Researcher: The target is a DUF4387 domain-containing protein, possibly a single domain of it, and the binder is a nanobody.

Target sequence: MTQHKLMDIASVIRSKNSGPYEITFDIIFKDFDIYNQVKAAKAITEQTFCDLYHIKPDHIVKIVYFDPAKAIKCTIVRPIPSGNLGERDVYGAQQHAPLMGLSIKY

Starting nanobody: QVQLVESGGGLVQAGGSLRLSCAASGFTDNLQWMAWFRRAPGKEREFVAAILLDDGTIFYTDSVKGRFTISRDHAKNTVSLQMNSLRPEDTAVYYCATQEEITKRDYWGQGTRVTVSA

This is the structural model for those sequences.
Amino acid sequence: MTQHKLMDIASVIRSKNSGPYEITFDIIFKDFDIYNQVKAAKAITEQTFCDLYHIKPDHIVKIVYFDPAKAIKCTIVRPIPSGNLGERDVYGAQQHAPLMGLSIKY
Amino acid sequence: QVQLVESGGGLVQAGGSLRLSCAASGFTDNLQWMAWFRRAPGKEREFVAAILLDDGTIFYTDSVKGRFTISRDHAKNTVSLQMNSLRPEDTAVYYCATQEEITKRDYWGQGTRVTVSA
Repeated sequence: MTQHKLMDIASVIRSKNSGPYEITFDIIFKDFDIYNQVKAAKAITEQTFCDLYHIKPDHIVKIVYFDPAKAIKCTIVRPIPSGNLGERDVYGAQQHAPLMGLSIKY
Repeated sequence: QVQLVESGGGLVQAGGSLRLSCAASGFTDNLQWMAWFRRAPGKEREFVAAILLDDGTIFYTDSVKGRFTISRDHAKNTVSLQMNSLRPEDTAVYYCATQEEITKRDYWGQGTRVTVSA
């Protein structure tokens, strides 16, 4: 297995609000060979998002591996807003920023 | 009982537009996504566009981005594909497809023919 930066193997990394308490992330890979290897190696799973966003598994709403588009979609429950925890808001400016720095093995 | 019915195919000149529709009926499980695929003569079936039904996430194949728009009717299990700036290479039978959320079964419509003349 070889280490790869997600930014080097994905053509799209994006996020959106999918409800008042939910954020959805999309990762679209550059080609099918990359996507198939990432999926087969289980290199990006629910646990990946739990580790990146410091959430428990019950805050993973859904993960979808959509093969035709070479895409992984993951929806999570939004971590506590900065207003409730004082000054830190790791998600206020850069919702998908943790994914941009991710490295995986496959 | 379970059915996907495509409509809207036809003959159109290059640069023209068509709107395809797909109506889903008879499903008891929630549908995870609805998608369009196409098969040109002598070629394998290829993905065109999809909408994931939980939150409306949309994907397109690269060759149709900016020309085709997939959309869902709010009140119905109906998905549409607006095809603009059509080219002869878009000539194909277009199939609607879906997957049940719990069972993970795939379902395919009968297809609707689109012919784009030069």

Where do they meet?

Modeller: Mostly on the target's strands. Numbered sequentially along each chain, without an antibody scheme, the target offers nonpolar I28 and F66, helical P68 and A69, and basic R14, K16, K62 and K73. The structures, and every verdict on whether binding rises, falls or holds, are computed rather than measured. Each mutant is built on and compared with the baseline, the best design so far.

Researcher: What does F to W at position 59, in CDR2, do?

Modeller: It ranks far lower. The binder's F59 rests against target I28, F66, A69 and A71, while the mutant has no reliable placement. The larger ring probably overfills that space.

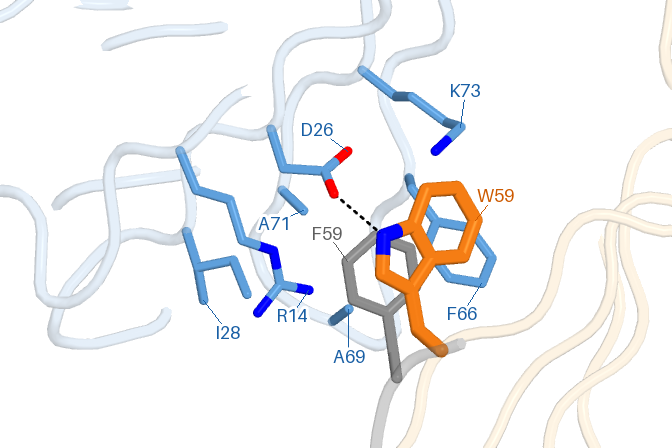
F to W at position 59 near target I28, F66 and A71, with the old side chain gray, the new one orange and target residues blue. These views use one predicted model apiece and draw its polar contacts as dashes; a bond that most other predictions lack is treated as absent in the text.

Researcher: And T to W at position 57, also in CDR2?

Modeller: Predicted affinity decreases sharply. Threonine hydrogen-bonds to target K16 and leans on K73. Tryptophan meets target V64 and K73 in a shifted pose, where binder I58 loses its backbone hydrogen bond to target R14 and binder K65 approaches that like charge. The bulk seems to displace the loop.

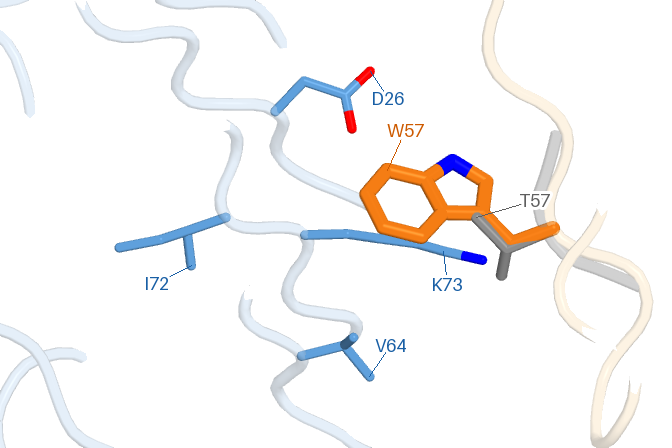
T to W at position 57 near target V64 and K73, with the old binder laid onto the new pose.

Researcher: What about E to Q at position 101, in CDR3?

Modeller: That ranks much worse. Glutamate forms a salt bridge with target K62, whereas neutral glutamine finds no lasting partner. Some CDR2 contacts with target K16 and K73 also vanish, suggesting that the charge steadies the wider interface.

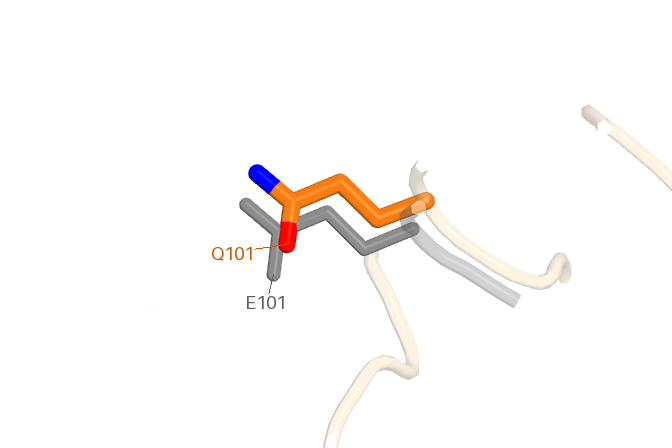
E to Q at position 101, with the old binder laid onto the new pose.

Researcher: How does T to Y at position 57 fare?

Modeller: It ranks far lower. Threonine's contacts with target K16 and K73 give way to an uncertain pose, perhaps because a ring needs too much room here.

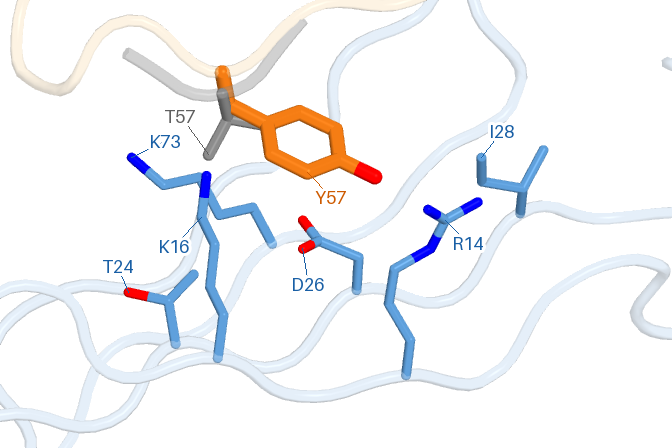
T to Y at position 57 near target K16, D26 and K73.

Researcher: And K to G at position 104, in CDR3?

Modeller: This is predicted to weaken binding greatly. The lysine has no stable target contact, yet the mutant cannot be placed confidently. The contacts don't explain it, though glycine might loosen the loop.

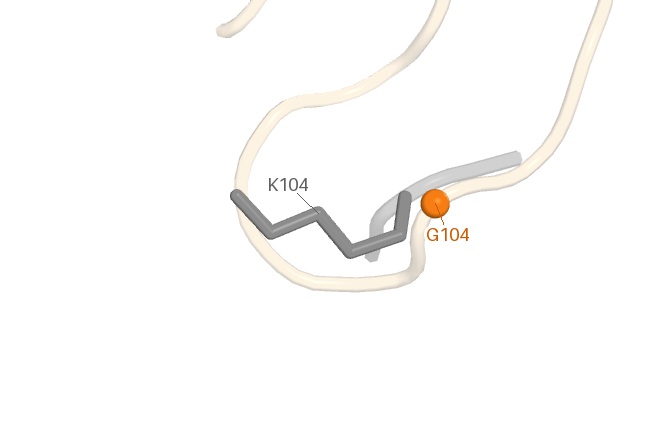
K to G at position 104, with the mutant laid onto the baseline pose.

Researcher: What happens with T to S at position 57?

Modeller: The mutant ranks much worse, and its pose is doubtful. Serine keeps a hydroxyl that could reach target K16, so threonine's methyl may matter for orienting that group or packing against target K73.

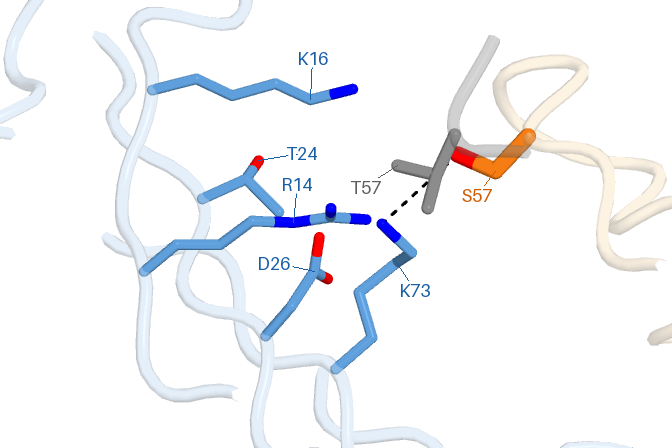
T to S at position 57 near target K16 and K73.

Researcher: What of D to Q at position 55, in CDR2?

Modeller: Predicted affinity decreases steeply. Aspartate hydrogen-bonds to target T24 and forms a salt bridge with K73. Glutamine, longer and uncharged, cannot make that bridge, which may be why no dependable pose emerges.

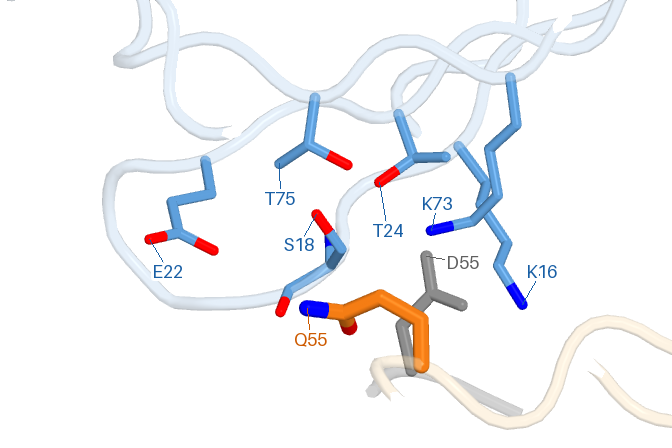
D to Q at position 55 near target K16, T24 and K73.

Researcher: And D to S at position 55?

Modeller: It ranks far lower, with no settled placement. Serine has no charge to offer target K73 and may be too short to reach target T24.

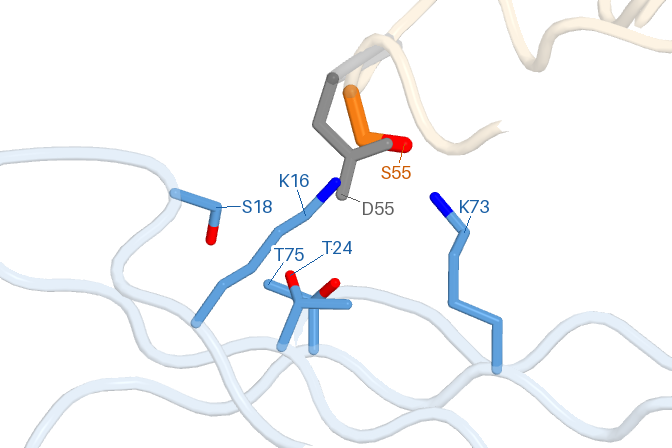
D to S at position 55 near target T24 and K73, with the mutant laid onto the baseline pose.

Researcher: How about D to E at position 55?

Modeller: This too ranks much worse, and the pose is uncertain. Glutamate keeps the charge but adds a methylene, so engaging target T24 and K73 apparently depends on length as well.

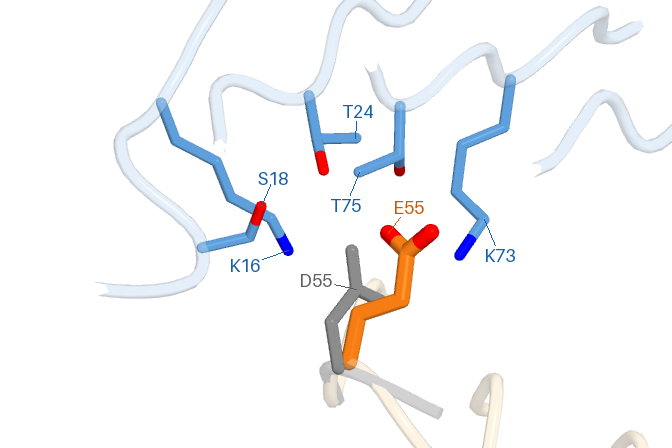
D to E at position 55 near target T24 and K73, with the mutant laid onto the baseline pose.

Researcher: What does A to M at position 50, in CDR2, do?

Modeller: It is predicted to weaken binding severely. Alanine's methyl sits against target F66, probably leaving little room for methionine, and the mutant has no convincing pose.

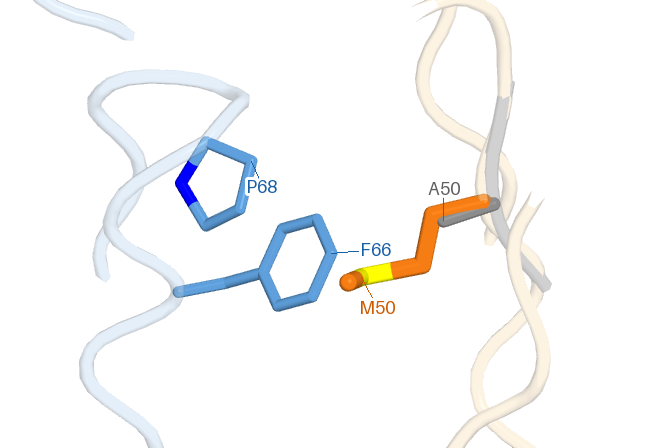
A to M at position 50 near target F66 and P68, with the mutant laid onto the baseline pose.

Researcher: And G to D at position 56, in CDR2?

Modeller: Predicted affinity increases greatly, and this mutant becomes the baseline. Both residues only graze target K16, but the binder's neighbouring D55 gains a backbone hydrogen bond to it. Aspartate may restrain a loop that glycine leaves flexible, while adding negative charge near a basic surface.

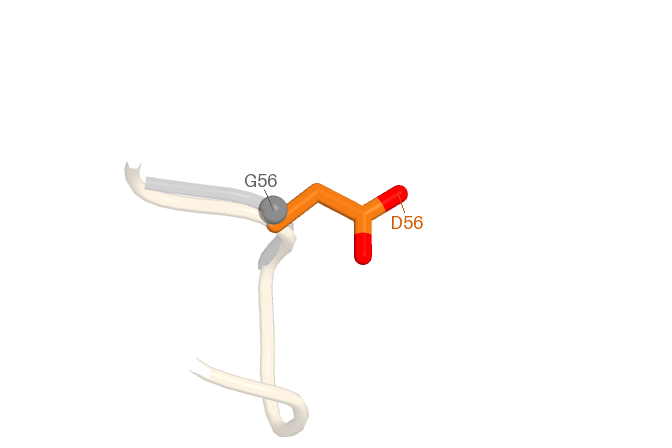
G to D at position 56 of the binder.

Researcher: With D56 in place, what about L to V at position 52, in CDR2?

Modeller: That ranks far lower. Leucine lies against target F66 and K73. The shorter valine probably falls short of them, and its pose is unreliable.

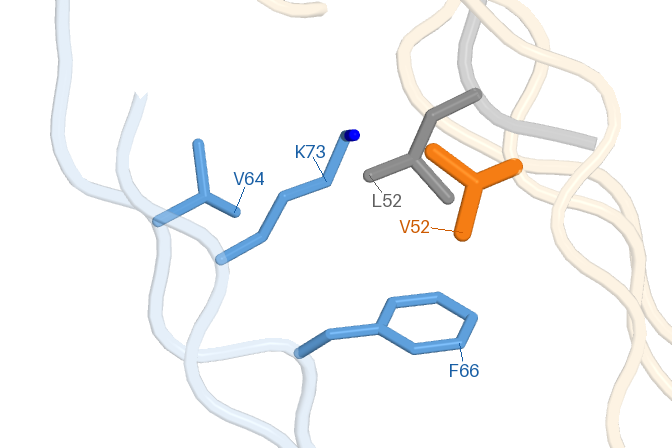
L to V at position 52 near target V64, F66 and K73.

Researcher: And T to V at position 57?

Modeller: It ranks much worse, without a trustworthy placement. Valine has threonine's shape but no hydroxyl, which suggests that the hydrogen bond to target K16 matters.

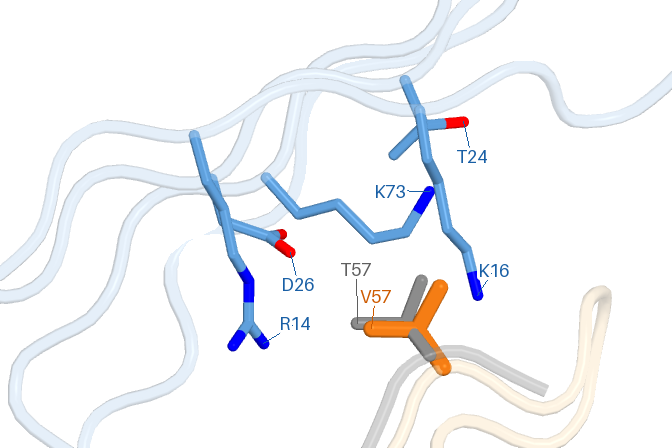
T to V at position 57 near target K16 and K73.

Researcher: How does D to Y at position 55 fare?

Modeller: Predicted affinity decreases sharply. Tyrosine packs against target S18 and T75 but gives up aspartate's bonds to K16, T24 and K73. Binder T57 also loses its hydrogen bond. New contacts, including those of binder Q32 with target K62 and V64, apparently cannot compensate.

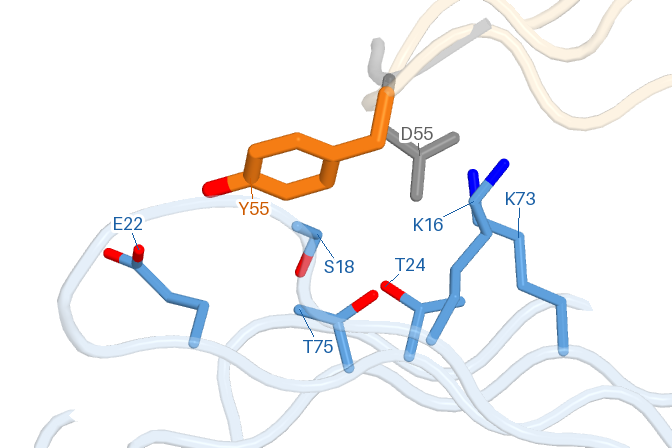
D to Y at position 55 near target S18, K73 and T75.

Researcher: What about T to D at position 57?

Modeller: The mutant ranks far lower. Aspartate trades threonine's contacts for salt bridges with target R14 and K16, but sits close to the target's acidic D26, and binder D55 loses its hydrogen bond to target T24. The repulsion and lost bond plausibly outweigh the bridges.

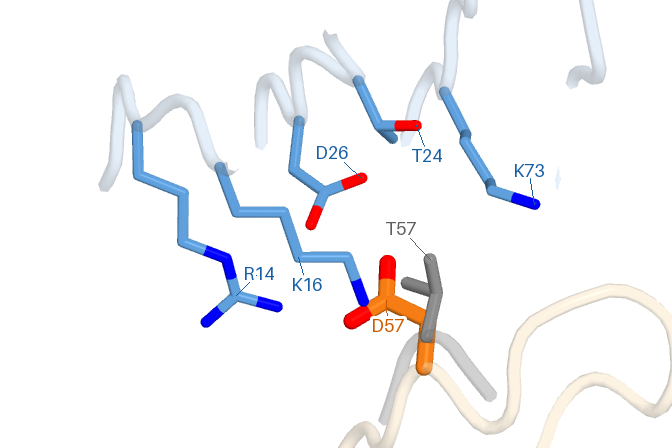
T to D at position 57 near target R14, K16 and D26.

Researcher: And D to N at position 55?

Modeller: It is predicted to weaken binding greatly, and the pose is in doubt. Asparagine nearly matches aspartate in size but is neutral, pointing to the importance of the salt bridge with target K73.

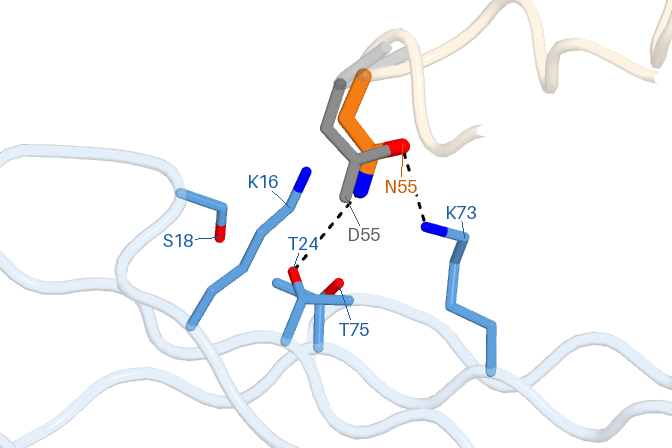
D to N at position 55 near target K16, T24 and K73.

Researcher: What does L to F at position 52 do?

Modeller: It ranks higher, so F52 joins D56 in the baseline. Phenylalanine keeps leucine's contacts with target F66 and K73 and also reaches V64, while binder D55 now touches target S18. The broader ring seems to cover this nonpolar patch more fully.

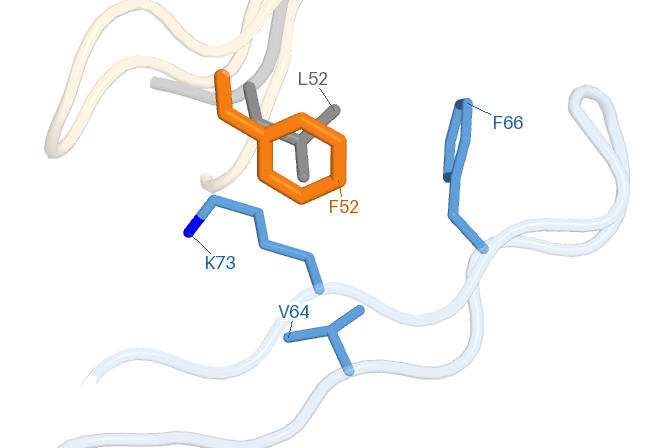
L to F at position 52 near target V64, F66 and K73.

Researcher: On that baseline, what about D to Y at position 55?

Modeller: Predicted affinity decreases. Tyrosine keeps the backbone hydrogen bond to target K16 and the contact with S18, and adds a hydrogen bond to E22. Losing the bonds to target T24 and K73, plus that of binder T57 to target K16, probably costs more.

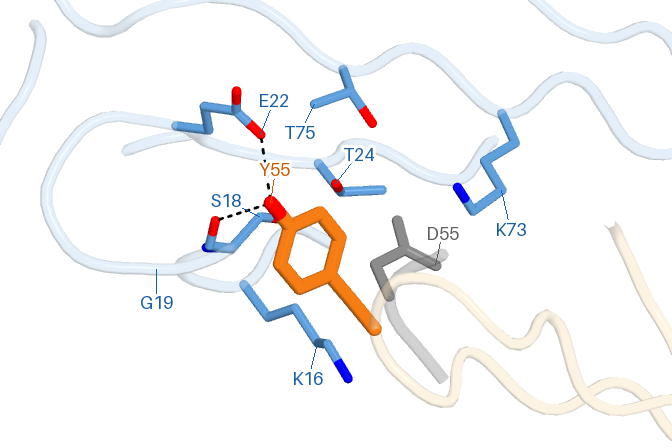
D to Y at position 55 near target K16, S18 and E22.

Researcher: And D to Q at position 55 on the same baseline?

Modeller: It ranks worse. Glutamine retains the backbone bond to target K16 and touches S18, but the salt bridge with K73 becomes a hydrogen bond and the bond to T24 disappears. Binder T57 again loses its hydrogen bond. An amide seems a poor substitute for the short carboxylate.

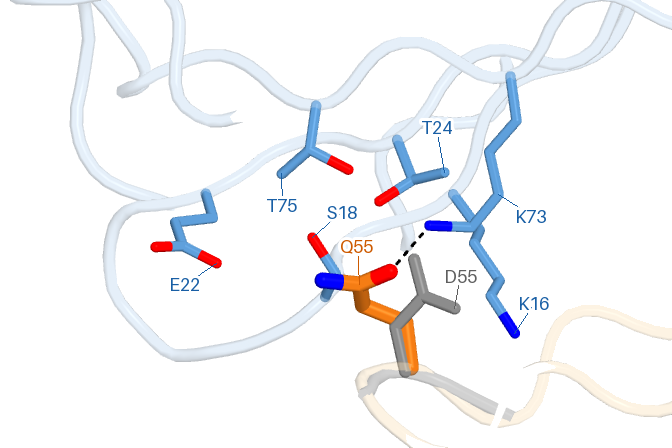
D to Q at position 55 near target S18, T24 and K73.

Researcher: Which design ranks best overall?

Modeller: The one carrying G to D at position 56 and L to F at position 52. It ranks far higher than the start, and its interface is confidently predicted.

Final sequence: QVQLVESGGGLVQAGGSLRLSCAASGFTDNLQWMAWFRRAPGKEREFVAAIFLDDDTIFYTDSVKGRFTISRDHAKNTVSLQMNSLRPEDTAVYYCATQEEITKRDYWGQGTRVTVSA

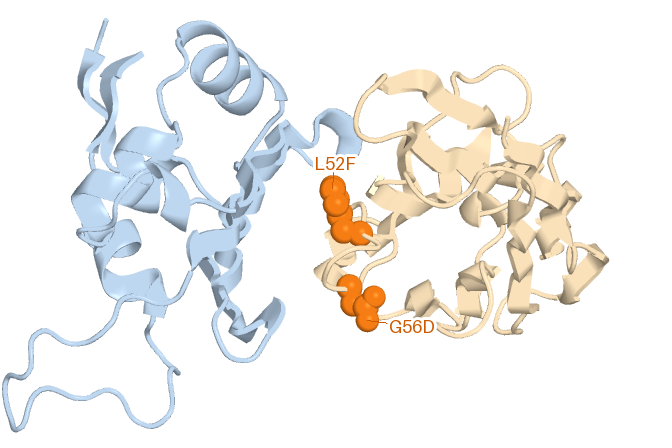
The whole final complex, with the target pale blue, the binder pale orange and the replacements at positions 52 and 56 as orange spheres.

Researcher: So what does this target want from a binder?

Modeller: The predictions favor close nonpolar packing around target F66, flanked by acidic residues facing the target's lysines. On the binder, that means phenylalanine at 52 and 59 and a small alanine at 50. Binder W33 in CDR1 and framework F37 and F47 complete the cover over target F66, P68 and A69, though no replacement tests them.

On the polar side, they favor aspartate at binder position 55, apparently for both length and charge, and threonine at 57, for its hydroxyl and compact branched shape. Glutamate at 101 pairs with target K62, as does the untested binder D54, which also bridges to target K73. Aspartate at 56 seems to help indirectly, through the loop.

Avoid extra bulk at binder positions 50, 57 and 59, shortening 52, neutralizing 55 or 101, and glycine at 104. Even beside this basic surface, an added acid needs careful placement: at 57 it meets the like charge of target D26.